Mutating a minibinder against a UTRA domain-containing protein

The target is a UTRA domain-containing protein from an unclassified Nocardiopsis.

Target sequence: MLAPREMYRRLGERGHRPVRFTEEITIRRPLQEEAEFLGVDGGLPVIVVTRTGIDAQGTNVEATVNVLDAYAWSLVYEWEEGQND

Starting binder sequence: EIYKLIFSVQVGDVTYTRVLKLAPSNERANEDPGPRKVFGEFTVLDPDDPDDEITVKIKAEIKDGKVKASYEVDTDDPDVEVEVTVKLKKLKN

Modelled complex:
Amino acid sequence: MLAPREMYRRLGERGHRPVRFTEEITIRRPLQEEAEFLGVDGGLPVIVVTRTGIDAQGTNVEATVNVLDAYAWSLVYEWEEGQND
Amino acid sequence: EIYKLIFSVQVGDVTYTRVLKLAPSNERANEDPGPRKVFGEFTVLDPDDPDDEITVKIKAEIKDGKVKASYEVDTDDPDVEVEVTVKLKKLKN
Repeated sequence: MLAPREMYRRLGERGHRPVRFTEEITIRRPLQEEAEFLGVDGGLPVIVVTRTGIDAQGTNVEATVNVLDAYAWSLVYEWEEGQND
Repeated sequence: EIYKLIFSVQVGDVTYTRVLKLAPSNERANEDPGPRKVFGEFTVLDPDDPDDEITVKIKAEIKDGKVKASYEVDTDDPDVEVEVTVKLKKLKN
């Protein structure tokens, strides 16, 4: 039926094709649901990673939020020198 | 040691993928390694009706190099089908 390429095409037909992606990393206290699942005291920090896909009108058309116990994880980013973006 | 945690959310025929690369912190390295957990939430447009959003909450648990996950879907469209897969891959240090 629909392939991944097809989803962006269908969004594009309605003016919602993502053209820009952002990733934001913040630290905050957990929400109650997050604290309960993660097993984190509500006064301890979590790392929140938010990635959004944004269309030409500035509308967020896809978003992911990941919540991590700040004392249990480090985020790792890697890339190779000389690669084009 | 670095883990590659791969979330795949399939809505109908369309799949969204999110990859996180994570390393366990030193503070946890000196304790009982019990389950480590990652919370995730995907919000995506319905490919058949982009005015509607589909939200998927994912609860992932990592223990002994393996991952287990459960998920919940919040949508007003009862016909939408959602499947979630979470995979873990160890990366070389």

All structures and binding effects here are computed rather than measured.

1. The mutant combining Tyr16 to Ile, Arg28 to Lys and Glu41 to Ile is predicted to bind like the starting design, which stays. Lys28 keeps the salt bridge to target Asp69, and Ile41 keeps the backbone hydrogen bond to target Val65. Ile16 loses target Met7 but still meets Glu62. Preserving most contacts may explain the tie.

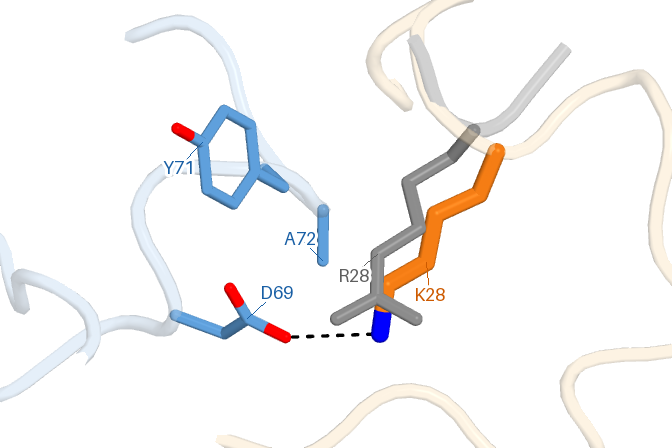
Arg28 to Lys, with the old side chain gray, the new one orange, and target Asp69, Tyr71 and Ala72 blue. The close-ups each come from a single predicted structure, whose polar contacts are dashed; the text goes by what most predictions agree on, which may be fewer bonds.

2. Against the best design so far, Arg18 to Lys likely wins on binding, and it is carried forward. On the binder's second strand, lysine retains the salt bridge to target Glu23 and contact with Arg51, while also touching target Thr64 and hydrogen bonding to Asn66. Its compact charged tip may fit these polar neighbours better than arginine's broad one.

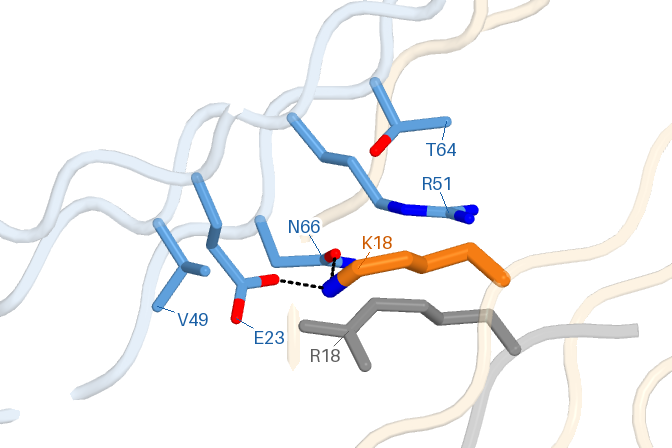
Arg18 to Lys among target Glu23, Arg51, Thr64 and Asn66.

3. If the binder undergoes Val38 to Met, the complex is expected to form less readily, so valine stays. This third-strand valine rests against target Leu68 and Trp73, whereas methionine trades Trp73 for polar Asn66. Binder Leu22 also loses target Leu68. A short, branched side chain seems better suited to this hydrophobic patch.

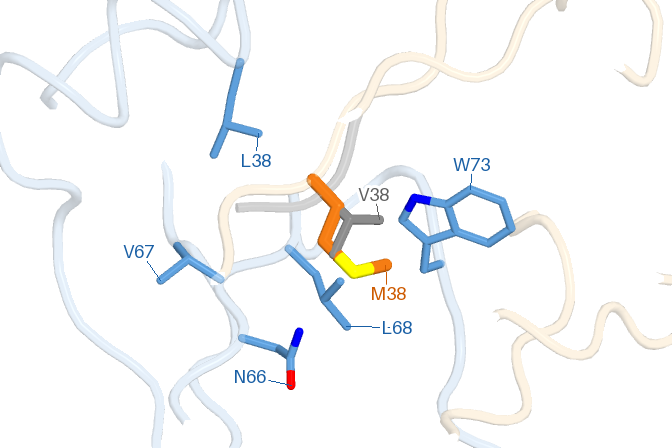
Val38 to Met near target Asn66, Leu68 and Trp73.

4. The binder is altered by Tyr16 to Arg, Pro24 to Leu and Glu27 to Leu. Its predicted grip is about the same, and none is kept. Arg16 adds a salt bridge to target Glu62, but binder Asp13 loses one to target Arg10, perhaps cancelling the gain. The leucines preserve contacts with target Trp73 and Tyr71.

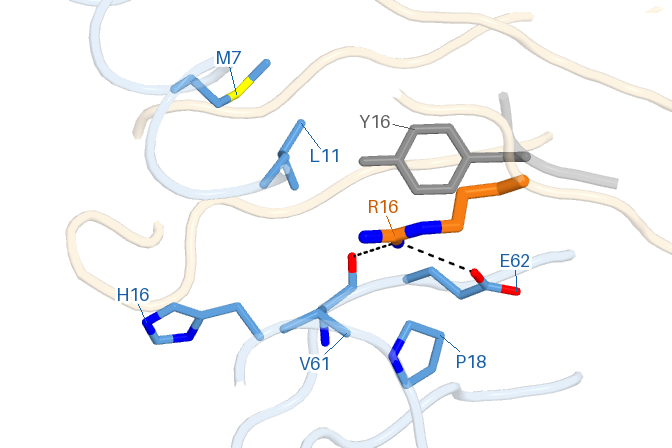
Tyr16 to Arg beside target Pro18, Val61 and Glu62.

5. The mutant with Leu22 to Ile, Glu27 to Ala and Arg28 to Tyr probably binds as strongly as the best design so far, which stands. Like leucine, Ile22 touches target Leu68, Trp73 and Leu75. Ala27 largely lets go of target Tyr71, and Tyr28 gives up the salt bridge to target Asp69, suggesting neither loop contact is essential.

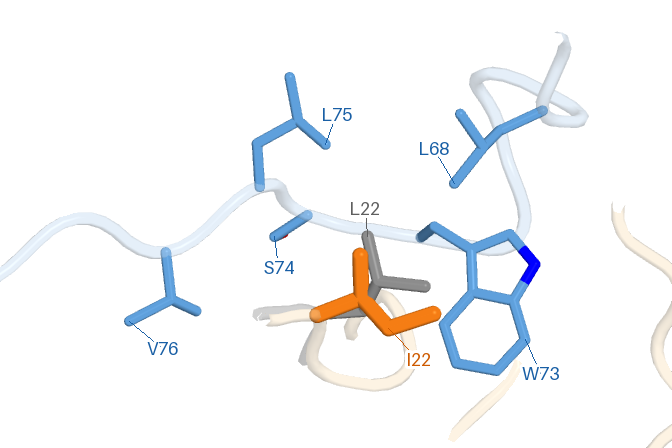
Leu22 to Ile against target Leu68, Trp73 and Leu75.

6. Arg28 to Asp, Lys59 to Ile and Ala60 to Lys give a large predicted regression and are discarded. The binder cannot be placed reliably, so its new contacts are unknown. Asp28 may repel target Asp69, and Ile59 cannot keep lysine's salt bridge to target Glu33, but no single mutation can be blamed.

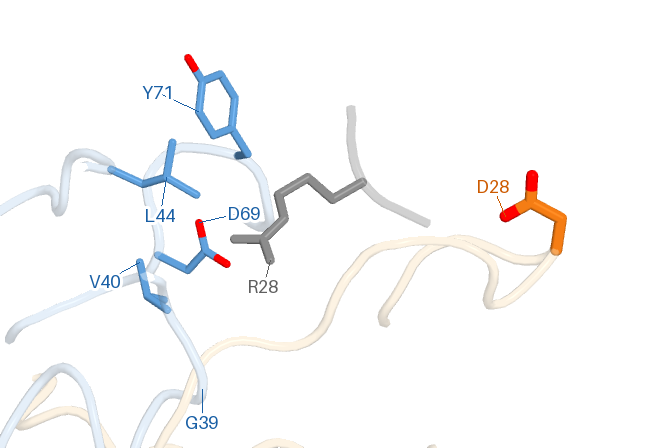
Arg28 to Asp, overlaid on the earlier design's pose, near target Asp69 and Tyr71.

7. The mutant with Thr17 to Gln, Gly40 to Ala and Thr43 to Met is modelled as an improved binder, and all three are carried forward. Gln17 reaches target Met1 and Met7, where threonine only grazed Arg51. Met43 keeps its backbone bond to target Ala63 and now packs against it too. Ala40, like glycine, only skims target Val65 and Asn66. The longer side chains plausibly help, though their effects are not separated. Binder Lys18 loses its hydrogen bond to target Asn66, so that bond appears dispensable.

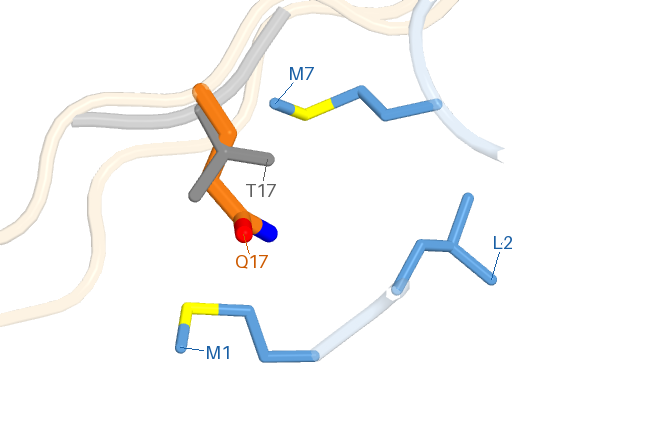
Thr17 to Gln beside target Met1, Leu2 and Met7.

8. Against the best design so far, the combination of Leu20 to Met, Glu27 to Met and Glu41 to Lys likely ties and is not kept. Met20 adds contacts with target Val49 and Leu68, while binder Lys59 loses its salt bridge to target Glu33. Met27 and Lys41 retain backbone bonds to target Tyr71 and Val65, which need no particular side chain.

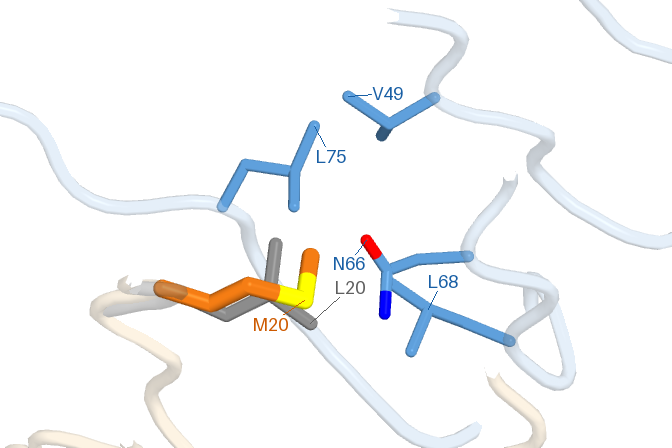
Leu20 to Met near target Val49, Asn66 and Leu68.

9. With Leu22 to Trp, the complex is expected to form about as readily, and leucine stays. The bulky ring keeps target Trp73 but loses Leu68 and Leu75. New contacts may compensate: binder Leu5 meets target Trp73, and binder Phe39 meets target Glu34 and Leu38.

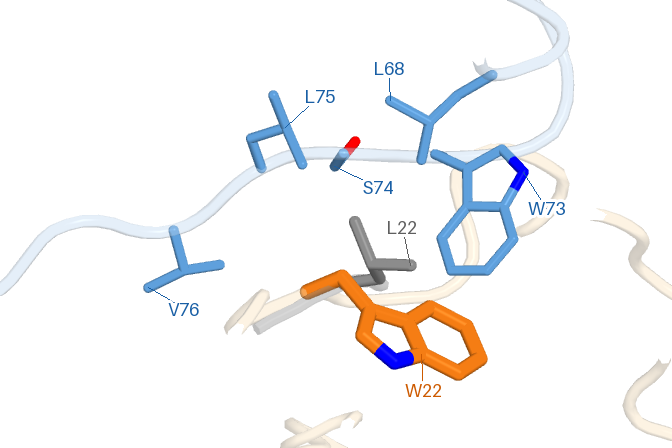
Leu22 to Trp with target Leu68, Trp73 and Leu75.

10. Changing Glu41 to Asp leaves the binder's computed grip much as it was, so glutamate remains. Both residues hold target Val65 through a backbone hydrogen bond, which probably explains why side-chain length matters little here.

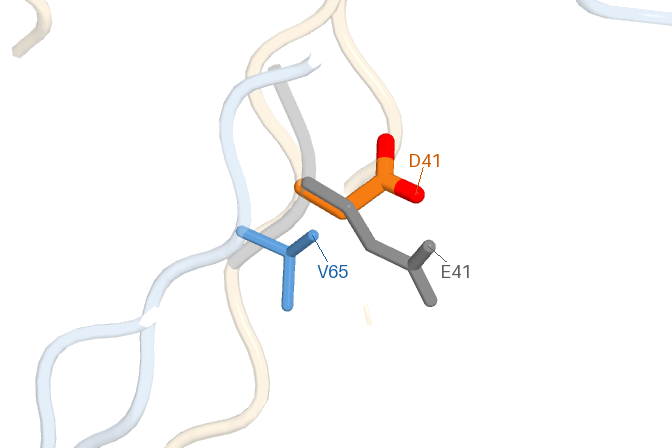
Glu41 to Asp beside target Val65.

11. The Ala23 to Trp mutant probably binds as strongly as the best design so far and is set aside. The backbone bond to target Ser74 persists, and the ring adds contact with target Val76, to no evident benefit.

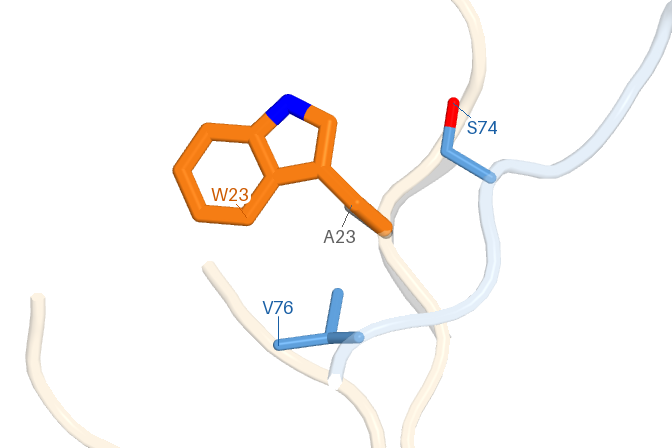
Ala23 to Trp near target Ser74 and Val76.

12. Glu27 to Asp, Ala40 to Leu and Asp48 to Ser give a predicted regression and are dropped. In the binder's loops, Asp27 loses target Tyr71, and Ser48 loses the salt bridge to target Arg14. Leu40 brings hydrophobic bulk against polar target Thr64 and Asn66, possibly crowding the paired strands. Any of these could contribute.

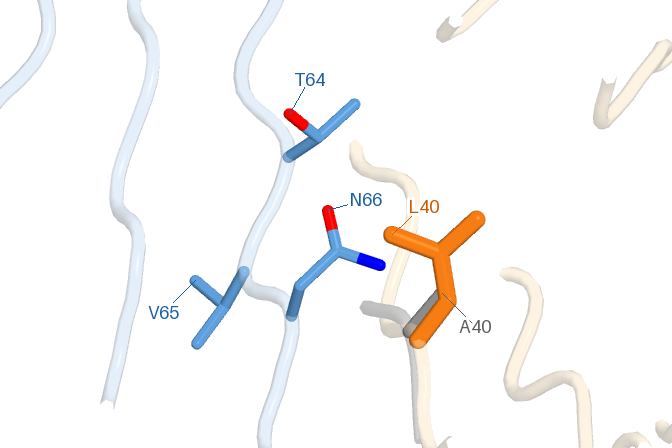
Ala40 to Leu facing target Thr64, Val65 and Asn66.

13. The Glu27 to Arg mutant is modelled as equivalent to the best design so far, which stands. Arginine keeps the backbone bond and packing with target Tyr71 and adds a salt bridge to target Asp69. Binder Arg28 already pairs with that aspartate, so another partner may add little.

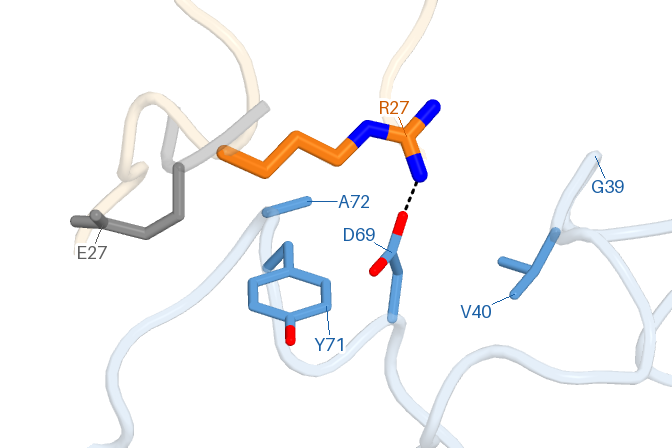
Glu27 to Arg near target Asp69 and Tyr71.

14. Against the best design so far, Leu45 to Ile likely ties on binding and is not adopted. This third-strand position keeps its contacts with target His16 and Val61, including the backbone bond to Val61, and gains target Leu11. The two similar side chains seem interchangeable.

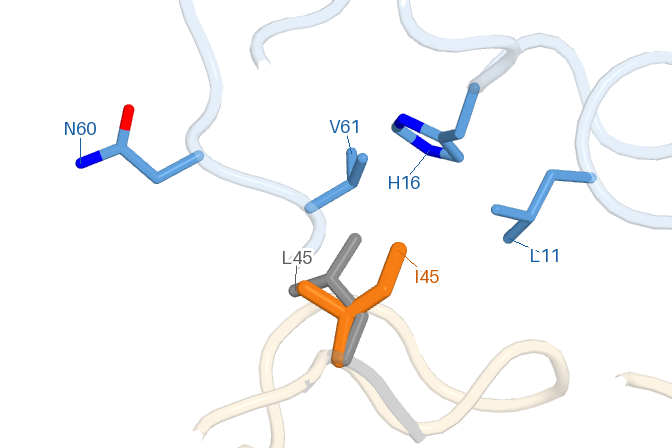
Leu45 to Ile among target Leu11, His16 and Val61.

15. If the binder undergoes Leu45 to Pro, the complex is predicted to form about as readily, and leucine stays. Proline, which has no backbone amide hydrogen, loses the bond to target Val61 and the contact with His16. The contacts do not explain the tie, though this end of the strand may simply contribute little.

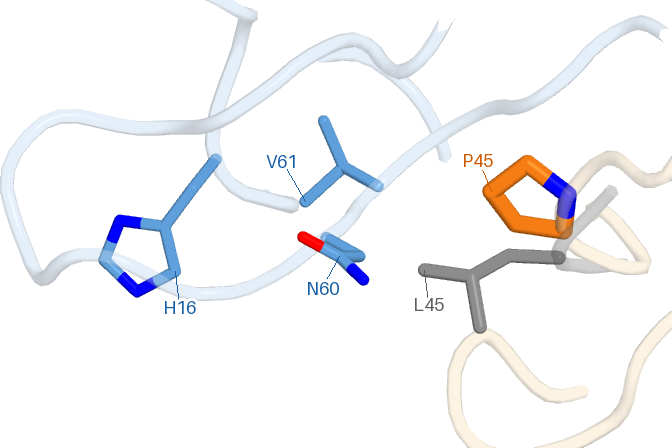
Leu45 to Pro near target His16, Asn60 and Val61.

16. The binder is altered by Leu22 to Met, Ala40 to Tyr and Lys59 to Glu. Its predicted grip is greatly loosened, and all three are rejected. Met22 loses target Leu68 and Leu75, although tryptophan did so without penalty. Tyr40 presses on target Thr64 and Asn66, as leucine did, and Glu59 swaps a salt bridge to target Glu33 for possible repulsion. Bulk at binder position 40 and charge reversal at 59 are plausible causes, but neither is isolated.

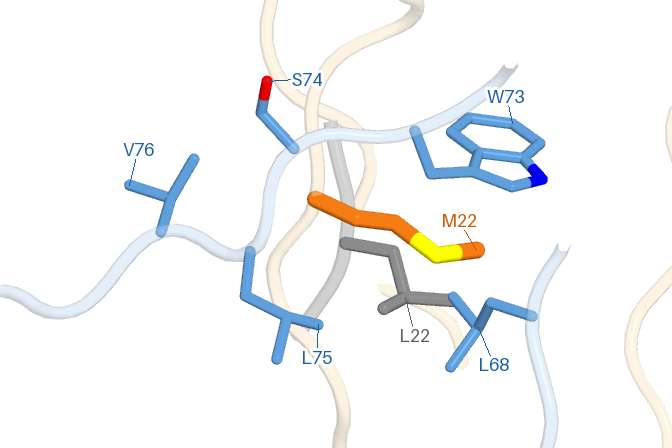
Leu22 to Met with target Leu68, Trp73 and Leu75.

17. The Leu20 to Met mutant probably binds as strongly as the best design so far, so leucine remains. As in mutant 8, methionine reaches beyond target Asn66 to Val49 and Leu68, while binder Ser25 now loses a hydrogen bond to target Tyr71. Broader contact need not improve predicted binding.

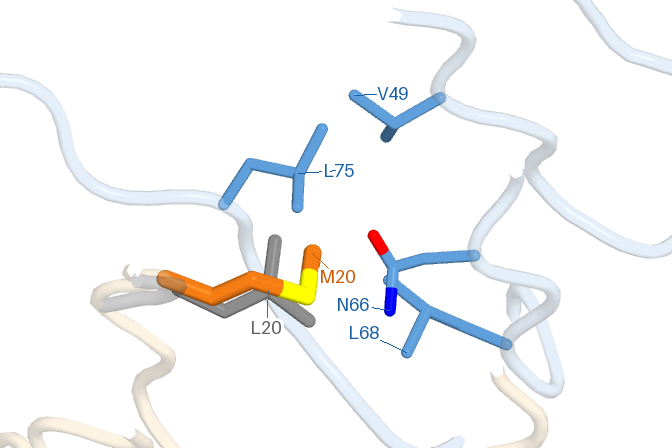
Leu20 to Met among target Val49, Asn66, Leu68 and Leu75.

The best design overall is mutant 7, which carries Thr17 to Gln, Arg18 to Lys, Gly40 to Ala and Thr43 to Met. It is predicted to bind better than the start, with a confidently modelled interface.

Final binder sequence: EIYKLIFSVQVGDVTYQKVLKLAPSNERANEDPGPRKVFAEFMVLDPDDPDDEITVKIKAEIKDGKVKASYEVDTDDPDVEVEVTVKLKKLKN

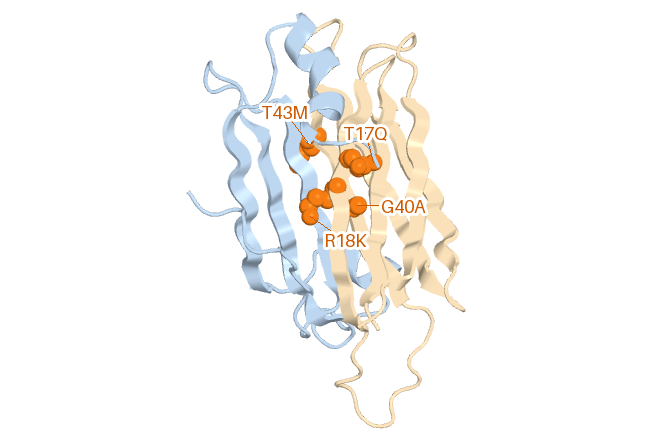
The final complex, with the target pale blue, the binder pale orange and the changed side chains as orange spheres.

The predictions favor a binder whose strands pair with the target's backbone: binder residues 21 and 23 with target Val76 and Ser74, and binder residues 39, 41 and 43 with target Val67, Val65 and Ala63. Over target Leu68 and Trp73, they prefer valine to methionine at binder position 38, while 22 accepts leucine, isoleucine or tryptophan. Lysine at 18, facing target Glu23, is the only gain traced to a single mutation; Gln17, Ala40 and Met43 are favored as a set. Binder positions 20, 23, 41 and 45 tolerate the substitutions tried.

Less certainly, because the evidence comes from combined mutations, the predictions favor keeping binder position 40 small, retaining Asp48 near target Arg14, and avoiding an acid at 28 beside target Asp69. They also favor leaving binder Lys59 near target Glu33 and Phe37, although its salt bridge can lapse without a predicted cost.